Q: How can an antibody grip a site where charged side chains lie among small polar groups and exposed hydrophobic ones? The target is the Tudor domain of the probable ATP-dependent RNA helicase spindle-E from Aedes aegypti.

Target sequence: QFAVGQMVAAPLEEGSDRYARAVLKNYKNIRSTGDVMWTVFFLDYGHSSVLGQSAFRKLDGPLAYM

Starting antibody Fv: VH: QVQLVQSGAEVKKPGASVKVSCKAFGYTFTDSAIHWVRQAPGQGLEWVGWINPDSGETNYAQKFQGRVTMTRDTSISTAYMELSRLRSDDTAVYYCAREKRGTAYFDIWGQGTMVTVSS VL: DIQMTQSPSSVSASVGDRVTIACRASESDPLFLNWYQQRPGKAPQLLIYAVSRLYSGVPSRFSGSGSGTDFTLTINSLQPEDFATYYCQQNDEDPATFGGGTKLEIK

Backbone model:
């Protein structure tokens, strides 16, 4: 379960294996495909992206403290 | 090559029904939703509804509730839209469009099927 | 339902011009504000998704921007192939509503 304001590890681009910490800003449920889609803000880069919830990972280790 | 191929043009009388097909090529049919969008001559785009080919779930625009039925046959990667009790103002090109999972946009569109309803 | 209002309904422009097309949503901050191009007799084609993201293969002269209820599509340095009708769309909630369209004509 993910919530607005939560920090996660998220891919920098759709499909990327490069992850960074991001704050969850807003979401929409997309009924047609069953997706939960989020606007995320990458704290360390100062930009946002829109990603499906399945791409997120929980923060652990170094990413949690950057 | 990813594409959606629709059935041919139809001419119908008021009160009849029409069923348009939309066959998917080049991708896993059940990994995307199929939306139907129509366009009356000289007019804009009007959303009709969607079907999720994996679950079979549908949702329709209010004005089409009770008159439209969307189905699919996953064995032949084909979606269908059936519109009943046709009226002259149902005359339009009907498009199917793919919404790929995780995108929330319609990236692949069929070529369109003209449905003409005339007395 | 979210209504999408486009303006202008048509615009005349010359090759090389910069054109902006406006789209207003009846509810604030749709995440999934998309733009499509439709050439005469053809199906729509995706240009911009999620307000400002350029779809794969779309020329960089196209850009999208906006926030709140107000969104724009900008075409820098119009090319002959850009004369078409443009539609905005929200896909945040059903029904996935489109703007009324803006026809871009050669001057």
């Amino acid at each position: 379960q993910f919530a607005v304001g939560q920090m996660v590890a998220a891919p920098l681009e759709e499909g990327s294996d490069r992850y960074a910490r991001a704050v969850l800003k807003n979401y929409k449920n997309i009924r047609s495909t069953g997706d939960v889609m989020w606007t995320v803000f990458f704290l360390d880069y100062g930009h946002s992206s829109v990603l499906g919830q399945s791409a997120f990972r929980k923060l652990d280790g170094p990413l949690a403290y950057m | 090559q990813v594409q959606l191929v629709q059935s041919g043009a139809e001419v119908k009388k008021p009160g009849a029904s029409v069923k348009v097909s939309c066959k998917a090529f080049g991708y896993t049919f059940t990994d995307s939703a199929i939306h139907w969008v129509r366009q009356a001559p000289g007019q804009g785009l009007e959303w009709v509804g969607w079907i999720n080919p994996d679950s079979g779930e549908t949702n329709y625009a209010q004005k089409f509730q009770g008159r439209v039925t969307m189905t699919r046959d996953t064995s032949i990667s084909t979606a269908y839209m059936e519109l009943s009790r046709l009226r002259s103002d149902d005359t339009a090109v009907y498009y199917c469009a793919r919404e790929k999972r995780g995108t929330a946009y319609f990236d692949i569109w069929g070529q369109g099927t003209m449905v003409t309803v005339s007395s | 339902d979210i209504q999408m209002t486009q303006s202008p309904s048509s615009v005349s422009a010359s090759v090389g011009d910069r054109v902006t097309i406006a789209c207003r949503a009846s509810e604030s901050d749709p995440l999934f504000l998309n733009w499509y191009q439709q050439r005469p007799g053809k199906a729509p084609q995706l240009l911009i998704y999620a307000v400002s993201r350029l779809y794969s293969g779309v020329p960089s002269r196209f850009s999208g921007s906006g926030s709140g209820t107000d969104f724009t599509l900008t075409i820098n340095s119009l090319q002959p192939e850009d004369f078409a009708t443009y539609y905005c769309q929200q896909n945040d909630e059903d029904p996935a509503t489109f703007g009324g369209g803006t026809k871009l004509e050669i001057k």

A: It has to cover nonpolar surface while compensating polar groups for the water they lose. All structures and binding changes here are computed predictions, not laboratory measurements. H: and L: mark the antibody's heavy and light chains, target residues have no prefix, and numbering is sequential along each chain.

Q: Would H:Gly102 to Met with L:Asp94 to Gln likely compromise the antibody's hold?

A: Yes, the predicted hold loosens. The methionine keeps the backbone hydrogen bond to Asp35 and adds packing against Asp35, Met37 and Gly52, while L:94 only grazes Arg31 either way. These contacts do not explain the decline. The starting design remains the parent sequence, on which the next variant is built.

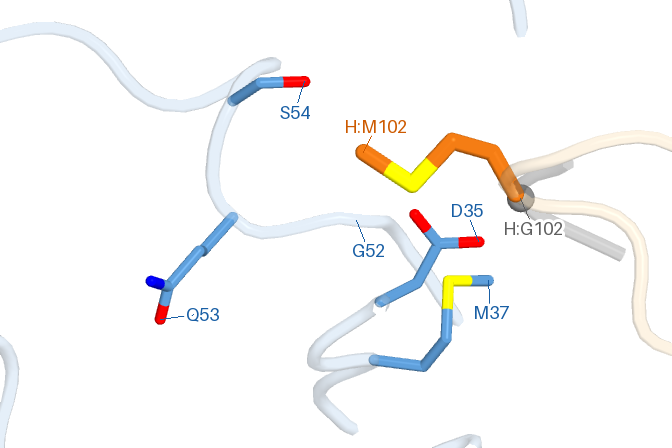
H:Gly102 to Met near Asp35, Met37 and Gly52, with the old side chain gray, the new one orange and target residues blue. Here and below, any dashes link polar atoms that lie close in one sampled model; the text goes by what most predictions agree on, which may be fewer bonds.

Q: Would a variant with L:Asp29 to Ile and L:Asp92 to Gly outcompete the parent sequence?

A: Plausibly yes, by a large predicted margin, and both substitutions carry forward. L:29 has no steady target contact before or after, and L:92 gives up its salt bridge to Lys28. Nearby, L:Pro30 now rests against Lys28, L:Leu31 against Thr39 and L:Ala50 against Ser49. The light-chain loops may settle better, though neither substitution can be credited alone.

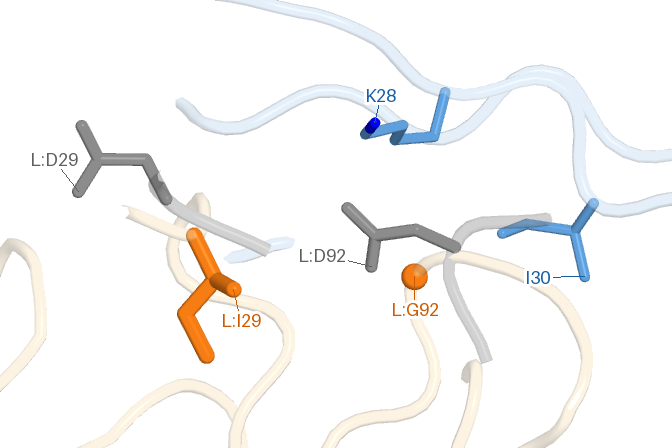
L:Asp92 to Gly and L:Asp29 to Ile, with Lys28 and Ile30.

Q: What would you anticipate from L:Tyr49 to Asn with L:Arg53 to Thr?

A: Essentially no change in predicted binding, so neither is kept. Framework residue L:49 loses a faint contact with Glu14. The arginine's hydrogen bonds to His47 and the Leu12 backbone give way to threonine brushing Ser48 and Ser49, which suggests those bonds are dispensable.

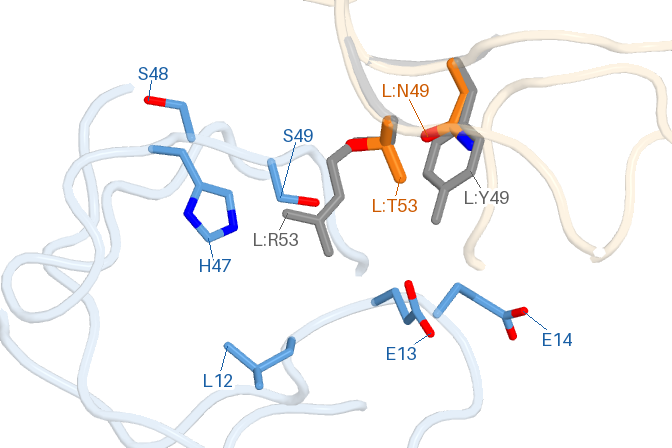
L:Arg53 to Thr and L:Tyr49 to Asn, with Leu12, Glu14, His47 and Ser49.

Q: What would you expect H:Asn59 to Tyr with H:Arg101 to Asn to do to binding?

A: Probably weaken it greatly, so the parent sequence stays. H:59 merely skims Arg31 in either form. H:Arg101 forms a salt bridge with Asp35, whereas the shorter, neutral asparagine hardly reaches Asp35 or Thr33. Losing that charge pair is a plausible cause, although the tyrosine may contribute.

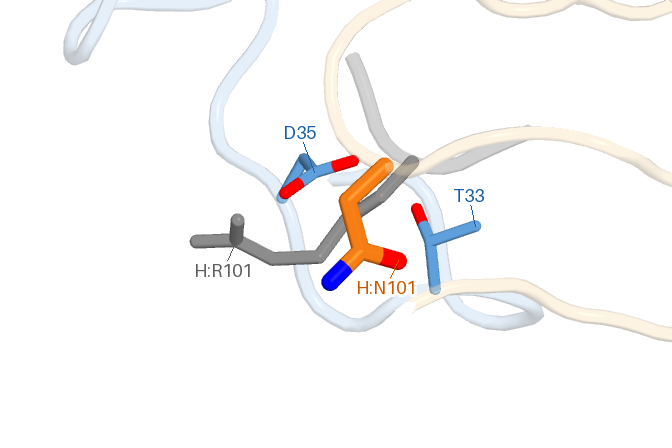
H:Arg101 to Asn, with Thr33 and Asp35.

Q: Is the variant with H:Trp50 to Leu and L:Phe32 to Ser a stronger or weaker binder?

A: Far weaker in the prediction, and it is dropped. In the parent sequence, the tryptophan lies against Arg31 and Ser32, and the phenylalanine covers Lys28, Met37 and Val50. The variant cannot be placed reliably on the target, so its contacts are unknown. One or both rings may anchor the complex.

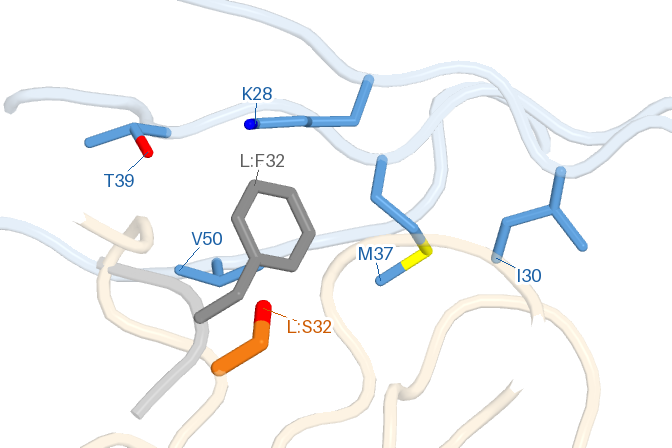
L:Phe32 to Ser, with Lys28, Met37 and Val50.

Q: Would H:Glu99 to Leu with L:Pro30 to Phe likely compromise the hold?

A: Unlikely; the modelled hold tightens, and both join the parent sequence. H:99 trades a hydrogen bond to Ser32 and contact with Thr33 for hydrophobic packing on Ile30, while H:His35 takes over bonding to Ser32. L:Phe30 keeps the Lys28 contact and extends to Asn26. Either gain in packing could account for the improvement.

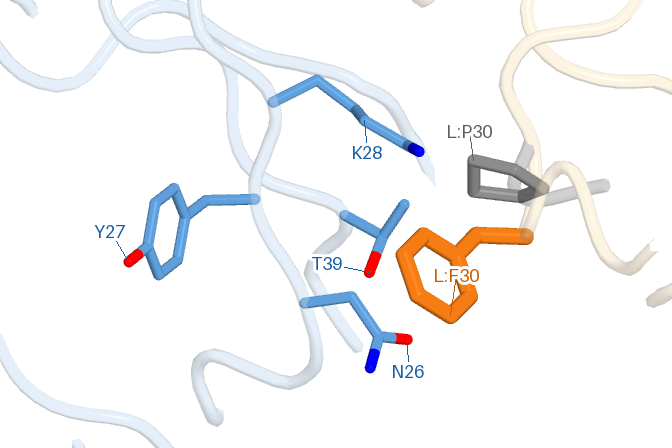
L:Pro30 to Phe, with Asn26 and Lys28.

Q: Would H:Leu99 to Met with H:Thr103 to Phe outcompete this parent sequence?

A: Plausibly not; they are predicted to be evenly matched, and neither substitution stays. Methionine only brushes Ile30, where leucine packs. The phenylalanine turns a glancing contact with Glu14 into real packing. A small loss and gain may cancel, or neither may matter much.

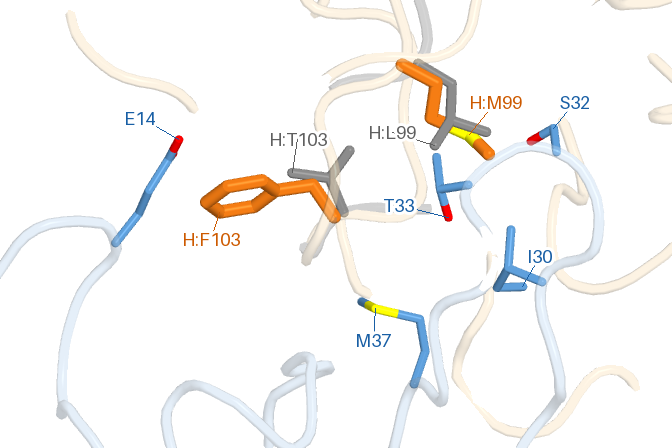
H:Thr103 to Phe and H:Leu99 to Met, with Glu14, Ile30 and Ser32.

Q: What outcome would you anticipate for H:Ala33 to Ser with H:Asn52 to His?

A: Essentially unchanged binding is expected, and the parent sequence stands. The new serine still lies against Ser32 and adds a hydrogen bond to it, but histidine loses the asparagine's bond to the Ser32 backbone. That looks like an even polar exchange.

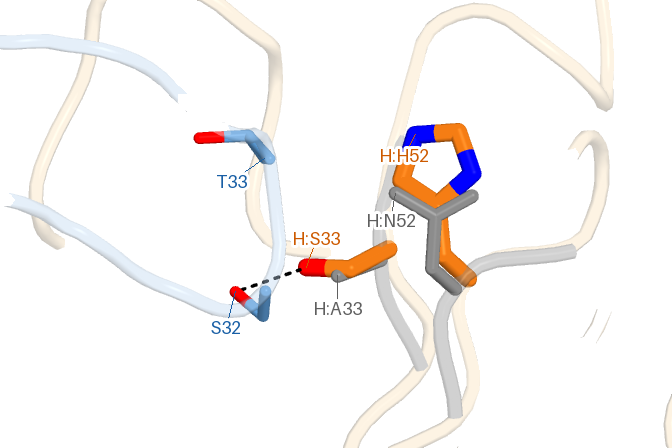
H:Ala33 to Ser and H:Asn52 to His, with Ser32 and Thr33.

Q: What, if anything, would H:Asn52 to His do when paired with L:Phe30 to Lys?

A: Probably nothing to binding, so the pair is set aside. Histidine again loses the Ser32 backbone bond. Lysine maintains contact with Asn26 but brings its positive charge near Lys28. The expected repulsion has no evident net cost, perhaps because flexible lysines can turn toward water.

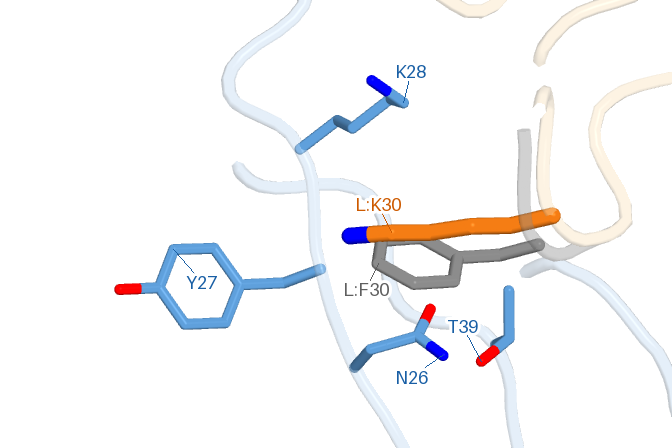
L:Phe30 to Lys, with Asn26 and Lys28.

Q: Does H:Ala33 to His with H:Trp50 to Asp make a stronger or weaker binder?

A: A weaker one by prediction, and it is not kept. Histidine adds a bond to the Ser32 backbone and contact with Thr33. Aspartate still touches Ser32 but loses the tryptophan's packing against Arg31, without forming a salt bridge. H:Leu99 also leaves Ile30. A broad ring may suit this spot better than a short acid.

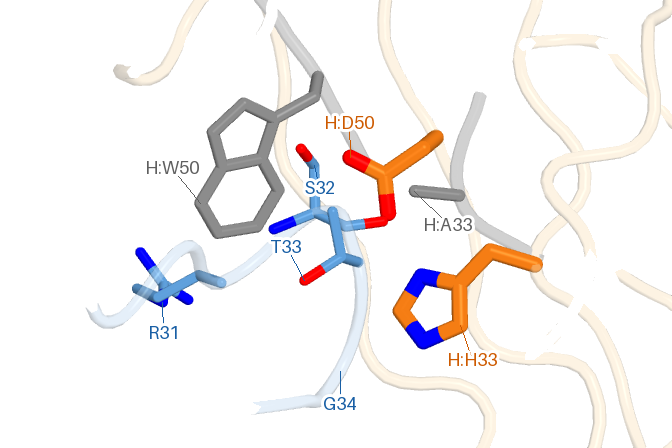
H:Ala33 to His and H:Trp50 to Asp, with Arg31, Ser32 and Thr33.

Q: Would H:Asn59 to Glu with L:Arg53 to Tyr likely compromise the hold?

A: Yes, a looser hold is predicted, so the parent sequence remains. Glutamate gains a salt bridge to Arg31. Tyrosine exchanges the Leu12 backbone bond for one to the Ser48 backbone, and lies against Glu13 and Ser49. However, Lys28 loses both its packing with L:Phe30 and its salt bridge with L:Glu93, which may outweigh those gains.

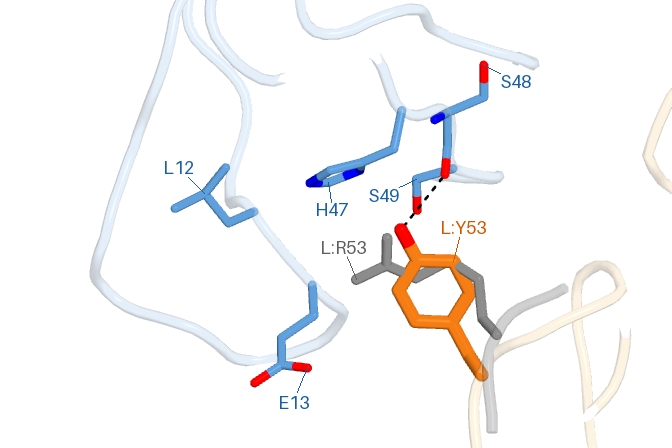
L:Arg53 to Tyr, with Leu12, Glu13, Ser48 and Ser49.

Q: Would a variant with L:Val51 to Ala and L:Glu93 to Asp outcompete the parent sequence?

A: Plausibly, with a slight predicted edge, and both carry forward. L:51 makes no lasting target contact in either form. The shorter acid at L:93 preserves the Lys28 salt bridge and also packs against that lysine, while H:Glu57 loses its bridge to Arg31. A closer fit at Lys28 may help, but an indirect effect of the alanine is also possible.

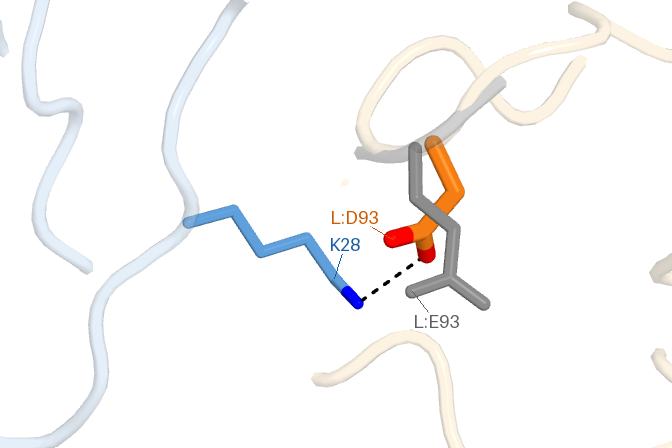
L:Glu93 to Asp, with Lys28.

Q: What would you anticipate from L:Leu31 to Val with L:Asp94 to Gln?

A: A large decline in predicted binding, so both are discarded. Valine still meets Thr39. L:Asp94 by now forms a salt bridge with Arg31, which glutamine reduces to simple packing. H:Glu57 regains its bridge to Arg31, but L:Asp93 loses its bridge and packing with Lys28. Disrupted charge pairing along the light chain is a reasonable explanation.

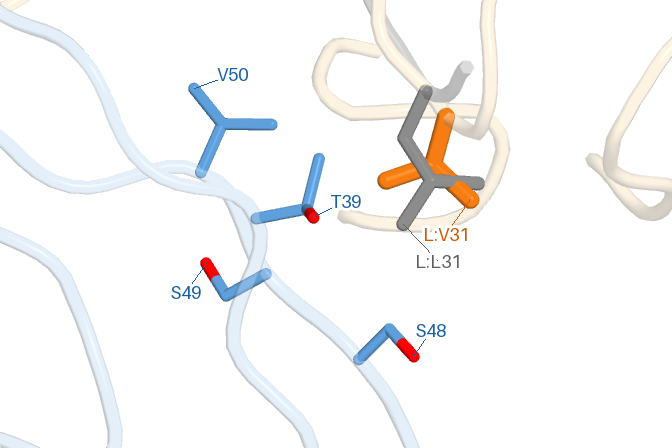
L:Leu31 to Val, with Thr39, Ser48 and Val50.

Q: What would you expect H:Leu99 to Asn with L:Asp93 to Gln to do to binding strength?

A: Probably nothing, and the parent sequence is retained. H:99 shifts from Ile30 to Thr33, and glutamine holds Lys28 with a hydrogen bond in place of the salt bridge. Apparently H:99 need not be hydrophobic, and a neutral polar partner can serve Lys28.

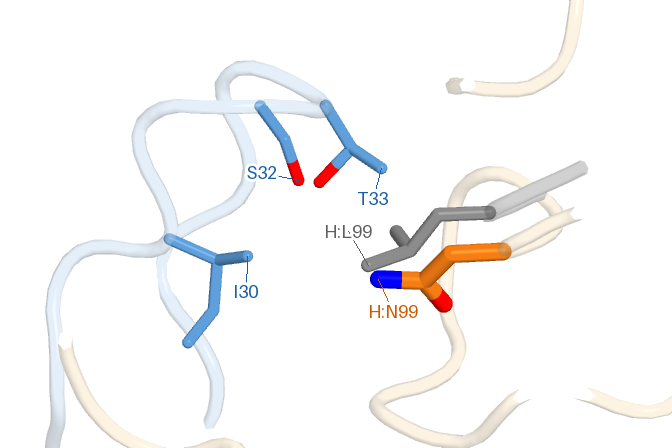
H:Leu99 to Asn, with Ile30, Ser32 and Thr33.

Q: Is the variant with H:Gly102 to Tyr and L:Ile29 to Asp stronger or weaker?

A: Much weaker as modelled, so it is dropped. Tyrosine keeps the backbone bond to Asp35 and adds packing on Asp35 and Met37. Aspartate forms a salt bridge and a backbone hydrogen bond with Lys28, which isoleucine only grazes. Yet H:Leu99 leaves Ile30, L:Phe30 leaves Asn26, and H:Lys100 loses its salt bridge to Glu14. The local gains may come at the expense of the wider fit.

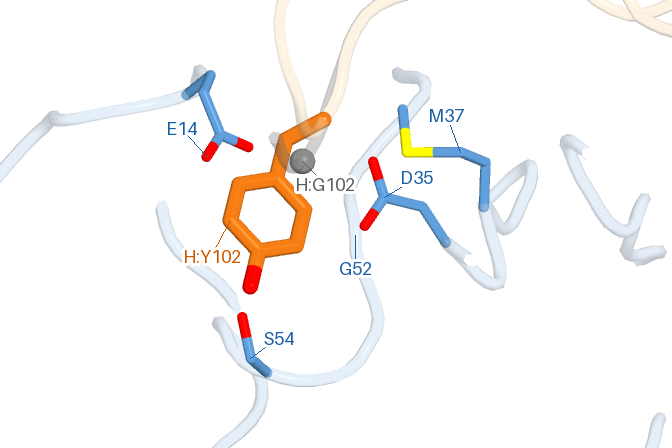
H:Gly102 to Tyr, with Glu14, Asp35 and Met37.

Q: Would H:His35 to Asn with L:Arg53 to His likely compromise the hold?

A: Unlikely; the predicted hold stays about the same, and neither is adopted. H:35 loses its hydrogen bond and packing with Ser32. L:53 swaps bonds to Leu12 and His47 for a Ser48 backbone bond and contact with Ser49. The bridge from H:Arg101 to Asp35 also disappears, so that charge pair is apparently not always essential.

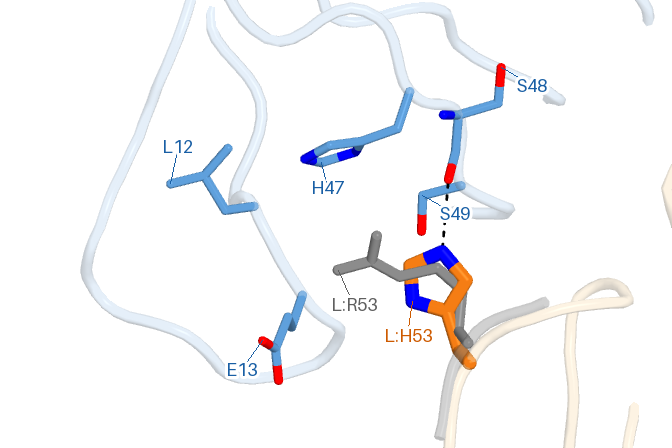
L:Arg53 to His, with Leu12, His47, Ser48 and Ser49.

Q: Which design comes out best overall?

A: The one carrying H:Glu99 to Leu, L:Asp29 to Ile, L:Pro30 to Phe, L:Val51 to Ala, L:Asp92 to Gly and L:Glu93 to Asp. It is predicted to bind far better than the start, with a confidently modelled interface.

Final sequence: VH: QVQLVQSGAEVKKPGASVKVSCKAFGYTFTDSAIHWVRQAPGQGLEWVGWINPDSGETNYAQKFQGRVTMTRDTSISTAYMELSRLRSDDTAVYYCARLKRGTAYFDIWGQGTMVTVSS VL: DIQMTQSPSSVSASVGDRVTIACRASESIFLFLNWYQQRPGKAPQLLIYAASRLYSGVPSRFSGSGSGTDFTLTINSLQPEDFATYYCQQNGDDPATFGGGTKLEIK

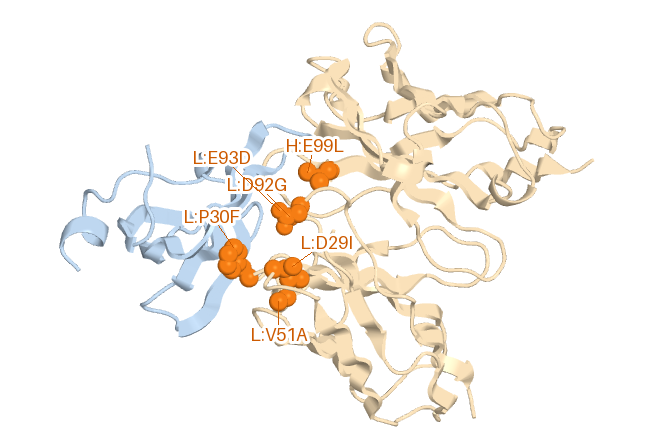
The final complex, with the target pale blue, the antibody pale orange and side chains that differ from the start as orange spheres.

Q: What does this target want from a binder?

A: The predictions favor aromatic cover, with H:Trp50 over Arg31 and Ser32, and L:Phe32 over Lys28, Met37, Thr39 and Val50. Around these, they favor an acid at L:94 for Arg31, an acid or hydrogen-bonding side chain at L:93 for Lys28, and basic H:Lys100 and H:Arg101 facing Glu14 and Asp35. L:Ile29 with L:Gly92 gives the largest predicted gain despite little direct contact. H:Leu99 with L:Phe30 helps too, though both positions tolerate alternatives.

They disfavor variants that replace H:Trp50, L:Phe32 or H:Arg101, put bulk at H:Gly102, neutralize L:Asp94 or restore aspartate at L:29. Because the substitutions come in pairs, each assignment is an inference. Overall, the predictions favor preserving the fit across both chains over adding contacts at one spot.